Mutations in a minibinder against a bacterial acyl carrier protein

A serine at the start of a helix, flanked by an aspartate and a leucine, marks the site on this target, a bacterial acyl carrier protein associated with serine palmitoyltransferase. All structures, and whether each mutation helps or harms binding, are computed predictions that no experiment has checked.

Target sequence: MHEYQIILQALNEILQPFVTRGQAVNEDTDLVADLGLDSLKVMKILESVEDRFDISIPLNVLPDVRTVKDFALQIQKLNEDG

Starting binder, 81 residues: SPYNELRVEYERDGDVPIIIVEDKNGEEIILEIEEEDDVVTVVVEVNGDIYTLVIHFYEDYVAVNIYDEDGNLVDWYVLAQ

Predicted structure:
Amino acid sequence: MHEYQIILQALNEILQPFVTRGQAVNEDTDLVADLGLDSLKVMKILESVEDRFDISIPLNVLPDVRTVKDFALQIQKLNEDG
Amino acid sequence: SPYNELRVEYERDGDVPIIIVEDKNGEEIILEIEEEDDVVTVVVEVNGDIYTLVIHFYEDYVAVNIYDEDGNLVDWYVLAQ
């Protein structure tokens, strides 16, 4: 709840350099279909997330991440385990 | 991939990287990749559709971008090396 909203806000900030100016980003935003992120951009974002939250994200998580919400939930899960 | 247009897997047979491309029907294309370049482009036809795969080899992972005939990014994969 509070933690999820904090994670979502941080993720939105991390995504901003990769987002077309003026494009809305919310939890339902699709990383490929809406934002056009390729694998290189996703790896840069993942690295920024790992640094921001002090976590390690296994690469096998990425197939389950389609939307911003999917990503935020994975981050929340990893924080809880940590 | 969350889009399920193509399924891409990465394996190694000894020192040879192998990219396996599979469509929704289970048809597979197996690509043996020569590592002399850090970027390899491959055009494949899967179930009548043409895709371009751009494969980047990094130290710890392989990144694959998948484009349709119109040049639109339709999917990607990051595969541990």

The serine is the target's Ser39, and Asn65 on binder strand 6 hydrogen bonds to its side chain and backbone. On one side, the binder's Leu73 and Trp76 lie against target Val32 and Asp38. On the other, the binder's Tyr58, Tyr61 and Val78 cover a hydrophobic patch made of target Leu40, Met43, Leu59 and Leu62. Each variant is made from the reference, the best design so far.

With phenylalanine in place of Tyr3 and lysine in place of Ala63, the first variant scores below the reference. The binder's Tyr3, in a loop, has no lasting contact, while its Ala63 on strand 6 grazes target Ser39. The variant cannot be placed reliably on the target. A long, charged lysine may fit poorly there, but neither mutation is tested alone.

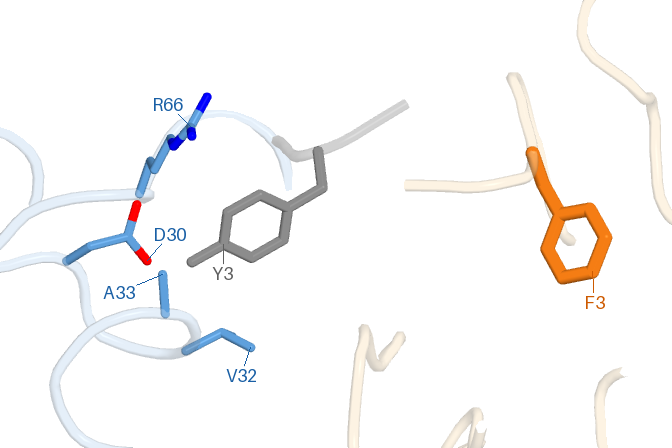
Phenylalanine in place of Tyr3, overlaid on the reference pose near target Asp30, Val32, Ala33 and Arg66, with the old side chain gray, the new one orange and target residues blue. In every panel, a dashed line is a polar contact in that particular model; the description keeps to bonds found in a majority of the models.

Arginine in place of Glu9, together with aspartate in place of Glu36, leaves predicted binding about the same. These binder positions, on strand 1 and in a loop, do not engage the target before or after, which probably explains why even a charge reversal goes unnoticed.

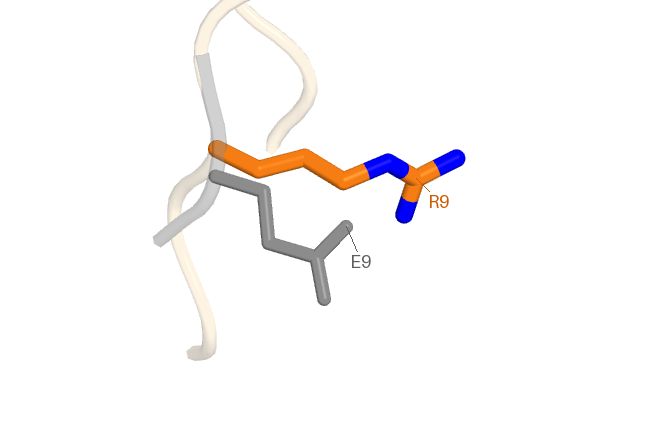
Arginine in place of Glu9, with no target residue close enough to draw.

Tyrosine in place of Leu73 is predicted to impair binding. The leucine reaches from a binder loop to target Val32 and Asp38, whereas the variant has no dependable binding geometry. The larger ring may be hard to accommodate among its present neighbours, which include the binder's bulky Trp76.

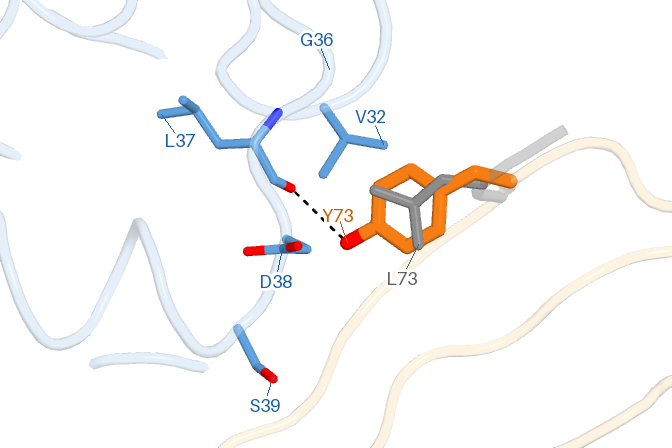
Tyrosine in place of Leu73, beside target Val32 and Gly36 through Ser39.

A variant with glutamine in place of Tyr3 and phenylalanine in place of Tyr61 scores level with the reference. The glutamine just brushes target Asp30. On strand 6, the phenylalanine keeps the tyrosine's contact with target Met43 but loses Leu59, so the hydroxyl appears dispensable. Neither mutation is kept.

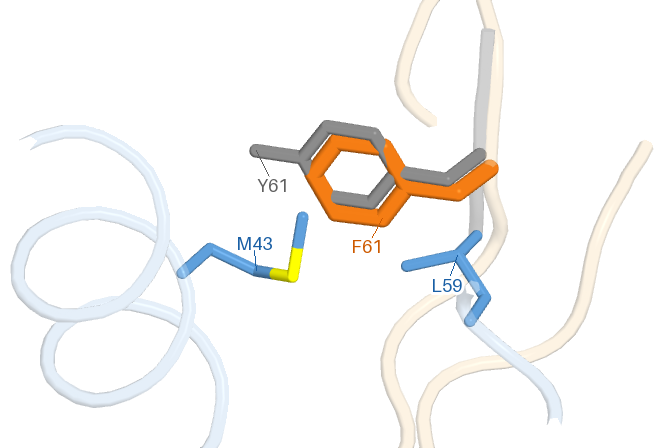
Phenylalanine in place of Tyr61, with target Met43 and Leu59.

With lysine in place of Leu73, the modelled interaction gets weaker. The leucine's packing on target Val32 and Asp38 gives way to an uncertain pose. Lysine could in principle pair with the aspartate, but a flexible, charged chain is probably a poor cover for the valine.

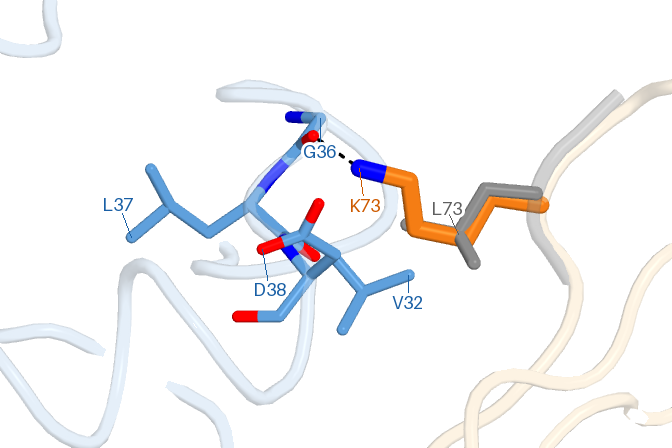
Lysine in place of Leu73, near target Val32, Gly36, Leu37 and Asp38.

Histidine in place of Asn65 comes out behind in the prediction. The asparagine rests on target Asp38 and hydrogen bonds to Ser39, and the variant finds no convincing placement. A small amide can donate and accept hydrogen bonds at once, with a spacing that the larger ring likely cannot reproduce.

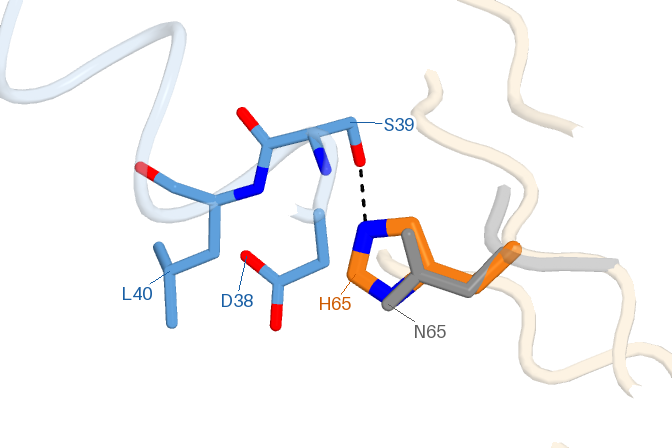
Histidine in place of Asn65, facing target Asp38, Ser39 and Leu40.

Phenylalanine in place of Tyr58 and leucine in place of Ala63 together make no appreciable difference to the prediction. Either ring at binder loop position 58 lies on target Leu40. The leucine goes beyond alanine's light touch on target Ser39 to pack against Ser39, Leu40 and Met43. The added contact brings no evident gain, and the starting design remains the reference.

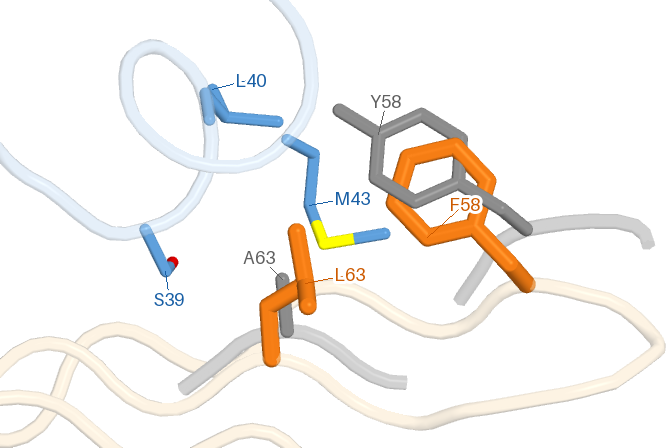
Leucine in place of Ala63 and phenylalanine in place of Tyr58, with target Ser39, Leu40 and Met43.

Leucine in place of Arg12 is neutral in the prediction. Neither side chain at this strand 1 position holds a contact with the target, so removing the charge seems to have little bearing on the interface.

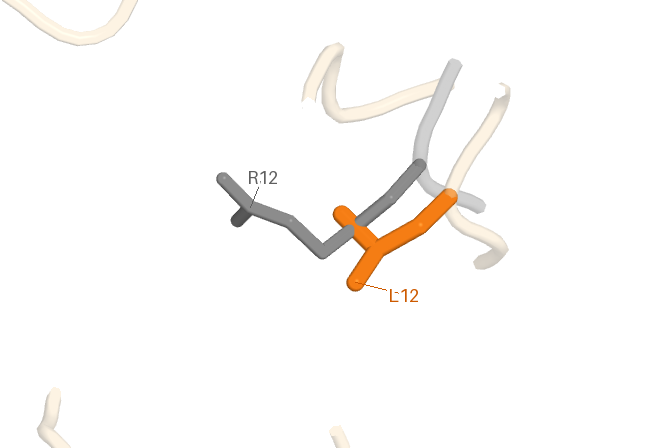
Leucine in place of Arg12, with no target residue in drawing range.

Isoleucine in place of Tyr3, combined with histidine in place of Leu73, scores below the reference. Of the original residues, only the leucine sits on the target, at Val32 and Asp38, and the variant's pose is unresolved. A more polar group over the valine is a plausible cost, though the two mutations cannot be separated.

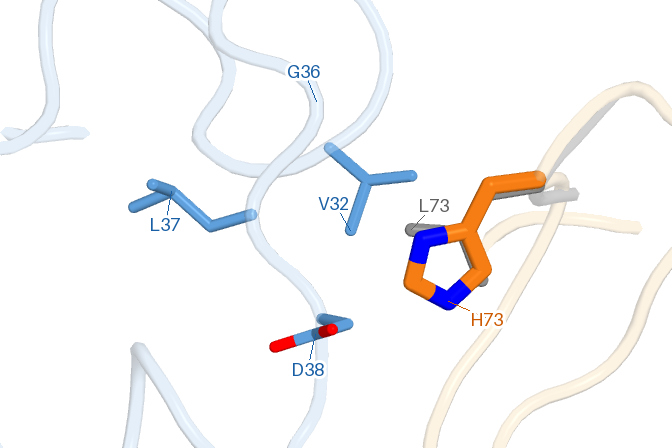
Histidine in place of Leu73, overlaid on the reference pose by target Val32, Gly36, Leu37 and Asp38.

Tyrosine in place of Trp76 is predicted to improve binding, and this variant becomes the reference. From strand 7, both rings pack against target Val32, Asp38, Ser39 and Val42, but the tyrosine lacks the tryptophan's hydrogen bond to the Leu37 backbone. The contacts alone do not explain the gain; the smaller ring may simply sit more comfortably.

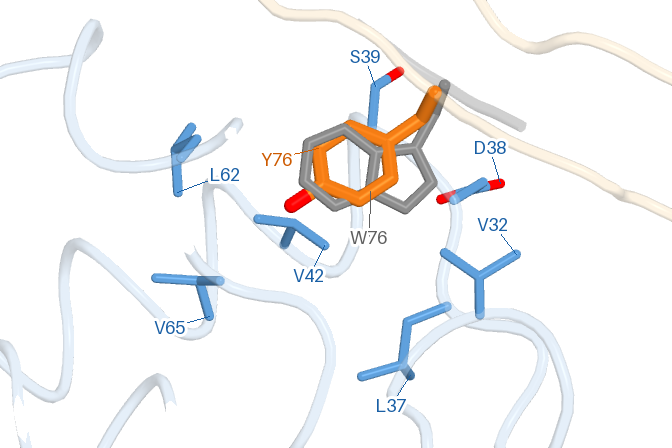
Tyrosine in place of Trp76, among target residues including Val32, Leu37, Asp38, Ser39 and Val42.

With tyrosine in place of both Asn65 and Leu73, the variant falls far behind the new reference in the prediction. No trustworthy pose remains to compare with the asparagine's hydrogen bonds to target Ser39 or the leucine's packing on Val32 and Asp38. The earlier histidine result suggests that a ring at binder position 65 is disruptive, but this pair alone cannot assign the loss.

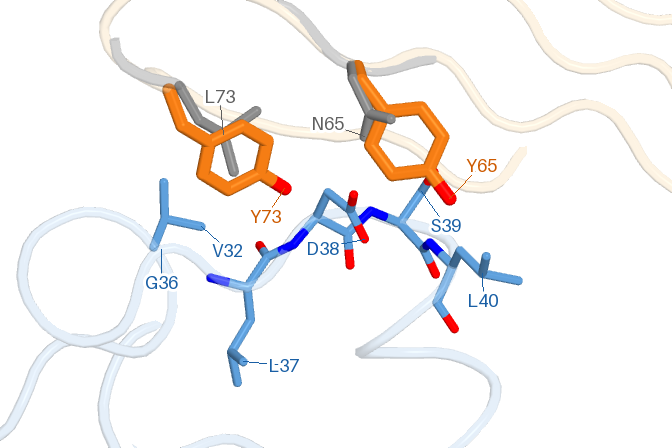
Tyrosines in place of Leu73 and Asn65, overlaid on the reference pose with target Val32 and Gly36 through Leu40.

Tyrosine in place of Leu73, now as the only mutation on the Tyr76 reference, comes out ahead in the prediction and is carried forward. The ring keeps the leucine's contacts with target Val32 and Asp38, extends over Gly36 and Leu37, and hydrogen bonds to the Leu37 backbone. Meanwhile the binder's Asn65 stops packing on target Asp38.

The same mutation scores below its reference when the binder has Trp76. Since that tryptophan also bonds to the target's Leu37 backbone, the two rings may compete for one spot, which the smaller Tyr76 leaves free. This variant also singles out tyrosine at position 65 as the source of the preceding large loss.

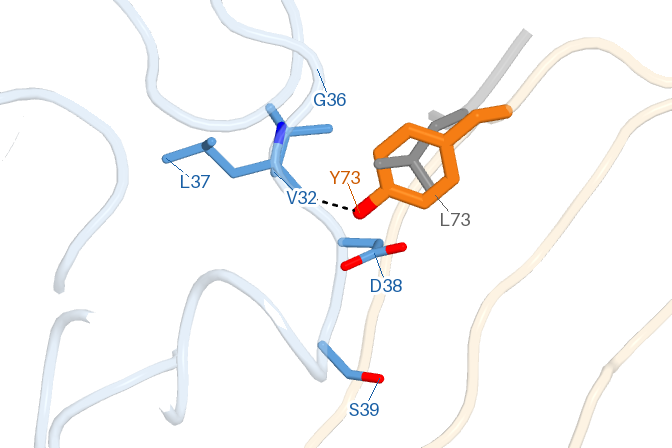
Tyrosine in place of Leu73, shown with target Val32, Gly36, Leu37, Asp38 and Ser39.

Phenylalanine in place of both Pro2 and Leu79 makes the modelled interaction stronger, and both mutations join the reference. Neither original residue has a stable contact. The binder's Phe2, in the N-terminal loop, now rests on target Ala33, while its Phe79 on strand 7 skims target Leu59. Either ring, or both, may help by covering nonpolar surface at the rim.

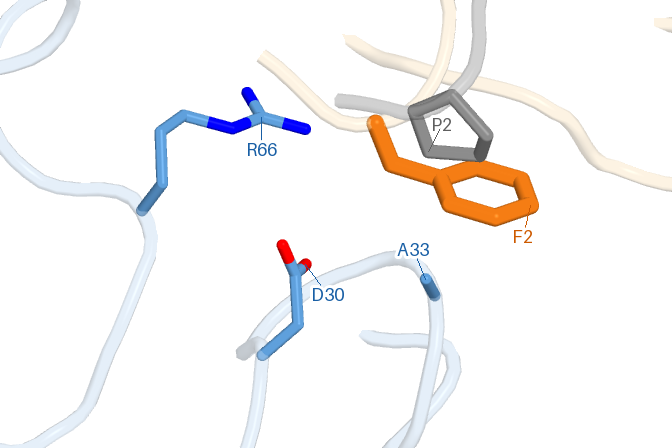
Phenylalanine in place of Pro2, near target Asp30, Ala33 and Arg66.

Phenylalanine in place of Tyr73 scores below the reference. The ring still covers target Val32, Gly36, Leu37 and Asp38, but the hydrogen bond to the Leu37 backbone is gone. Because only the hydroxyl is removed, that bond is the likely source of tyrosine's advantage.

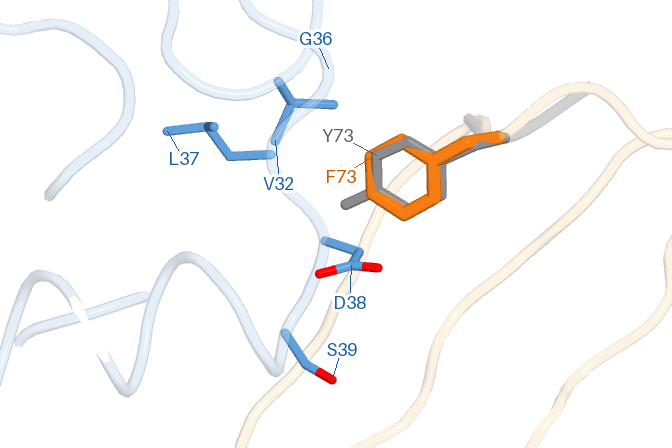
Phenylalanine in place of Tyr73, beside target Val32 and Gly36 through Ser39.

Methionine in place of Asp75, along with phenylalanine in place of Tyr76, is predicted to impair binding severely. On strand 7 of the reference, Asp75 forms a salt bridge with target Arg66, and Tyr76 lies against target Val32, Ser39 and Val42. The variant cannot be positioned with confidence. Losing the charge pair, the hydroxyl or both could be responsible.

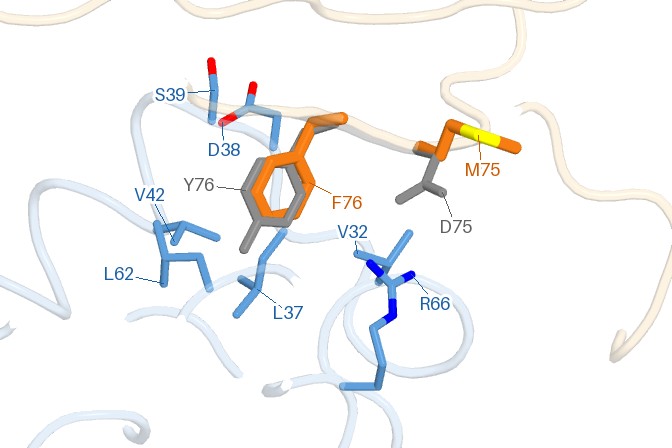
Phenylalanine in place of Tyr76 and methionine in place of Asp75, overlaid on the reference pose near target residues including Val32, Ser39, Val42 and Arg66.

With valine in place of Ile18, the prediction is essentially unchanged. This strand 2 position stays off the interface with either side chain, and the reference keeps its isoleucine.

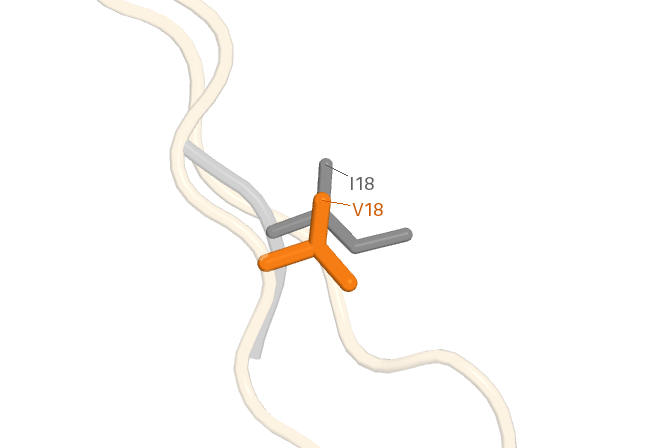
Valine in place of Ile18, with no target residue near enough to show.

Methionine in place of His56 and phenylalanine in place of Tyr58 give a variant that scores above the reference and replaces it. His56, on binder strand 5, has no persistent contact, and by this stage neither does Tyr58. Both new side chains settle on target Leu40, a natural partner for nonpolar groups. Elsewhere, the binder's Phe2, Asn65 and Val78 gain packing on target Arg66, Asp38 and Ser39, respectively. Better burial of Leu40 is a reasonable explanation, with the credit going to the pair.

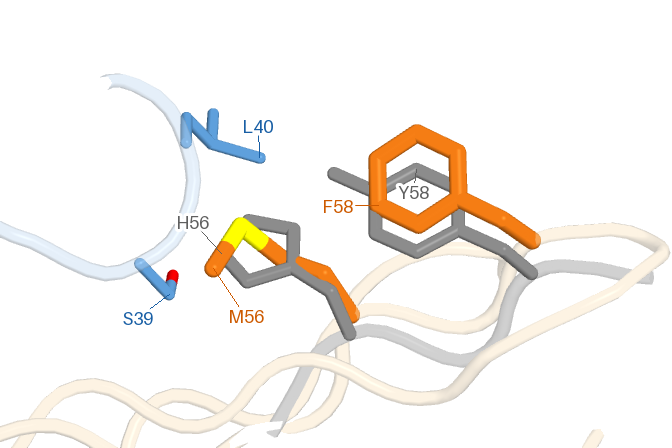
Methionine in place of His56 and phenylalanine in place of Tyr58, with target Ser39 and Leu40.

With leucine in place of Tyr61 and asparagine in place of Ala63, the modelled interaction gets much weaker. The tyrosine spans target Met43 and Leu59, and the alanine lightly meets Ser39 and Leu40; the variant has no reliable pose. Removing the ring and putting an amide beside a hydrophobic patch may both contribute.

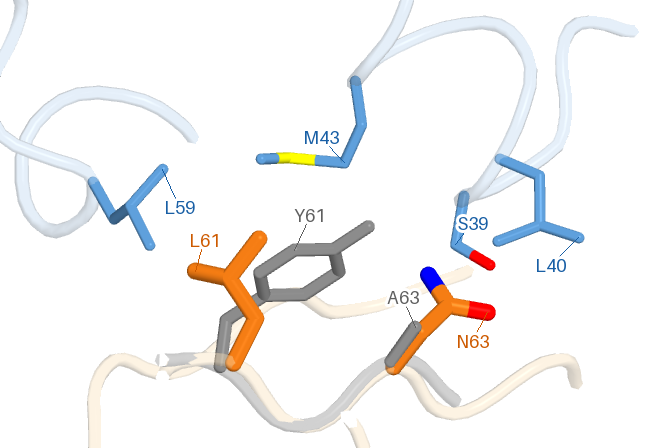
Leucine in place of Tyr61 and asparagine in place of Ala63, overlaid on the reference pose with target Ser39, Leu40, Met43 and Leu59.

The best design overall carries Phe2, Met56, Phe58, Tyr73, Tyr76 and Phe79. It comes out far ahead of the start in the prediction, and its interface is modelled with confidence.

Final sequence: SFYNELRVEYERDGDVPIIIVEDKNGEEIILEIEEEDDVVTVVVEVNGDIYTLVIMFFEDYVAVNIYDEDGNYVDYYVFAQ

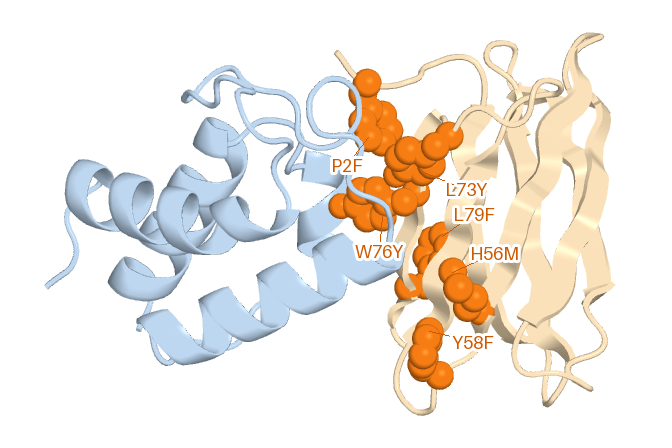
The whole final complex, with the target pale blue, the binder pale orange and the side chains that differ from the start as orange spheres.

At the centre of this site, the predictions favor a small amide, the binder's Asn65, hydrogen bonded to target Ser39. Over the target loop from Val32 to Asp38, they favor tyrosines at binder positions 73 and 76, with the hydroxyl of Tyr73 reaching the target's Leu37 backbone. The hydrophobic patch suits nonpolar and aromatic cover: binder Met56 and Phe58 on target Leu40, a ring at position 61 on Met43, and binder Val78 against Met43, Leu59 and Leu62. At the rim, the binder's Phe2 rests on target Arg66 and its Ser1 hydrogen bonds to target Asp30.

In the binder, the predictions argue against rings at position 65, lysine at 73, and Tyr73 alongside Trp76. Evidence from paired mutations also discourages lysine or asparagine at 63, leucine at 61, and giving up Asp75 and the Tyr76 hydroxyl together. The mutations tried away from the interface change little, while a mutation rejected within it can be worth another try once a neighbour has changed.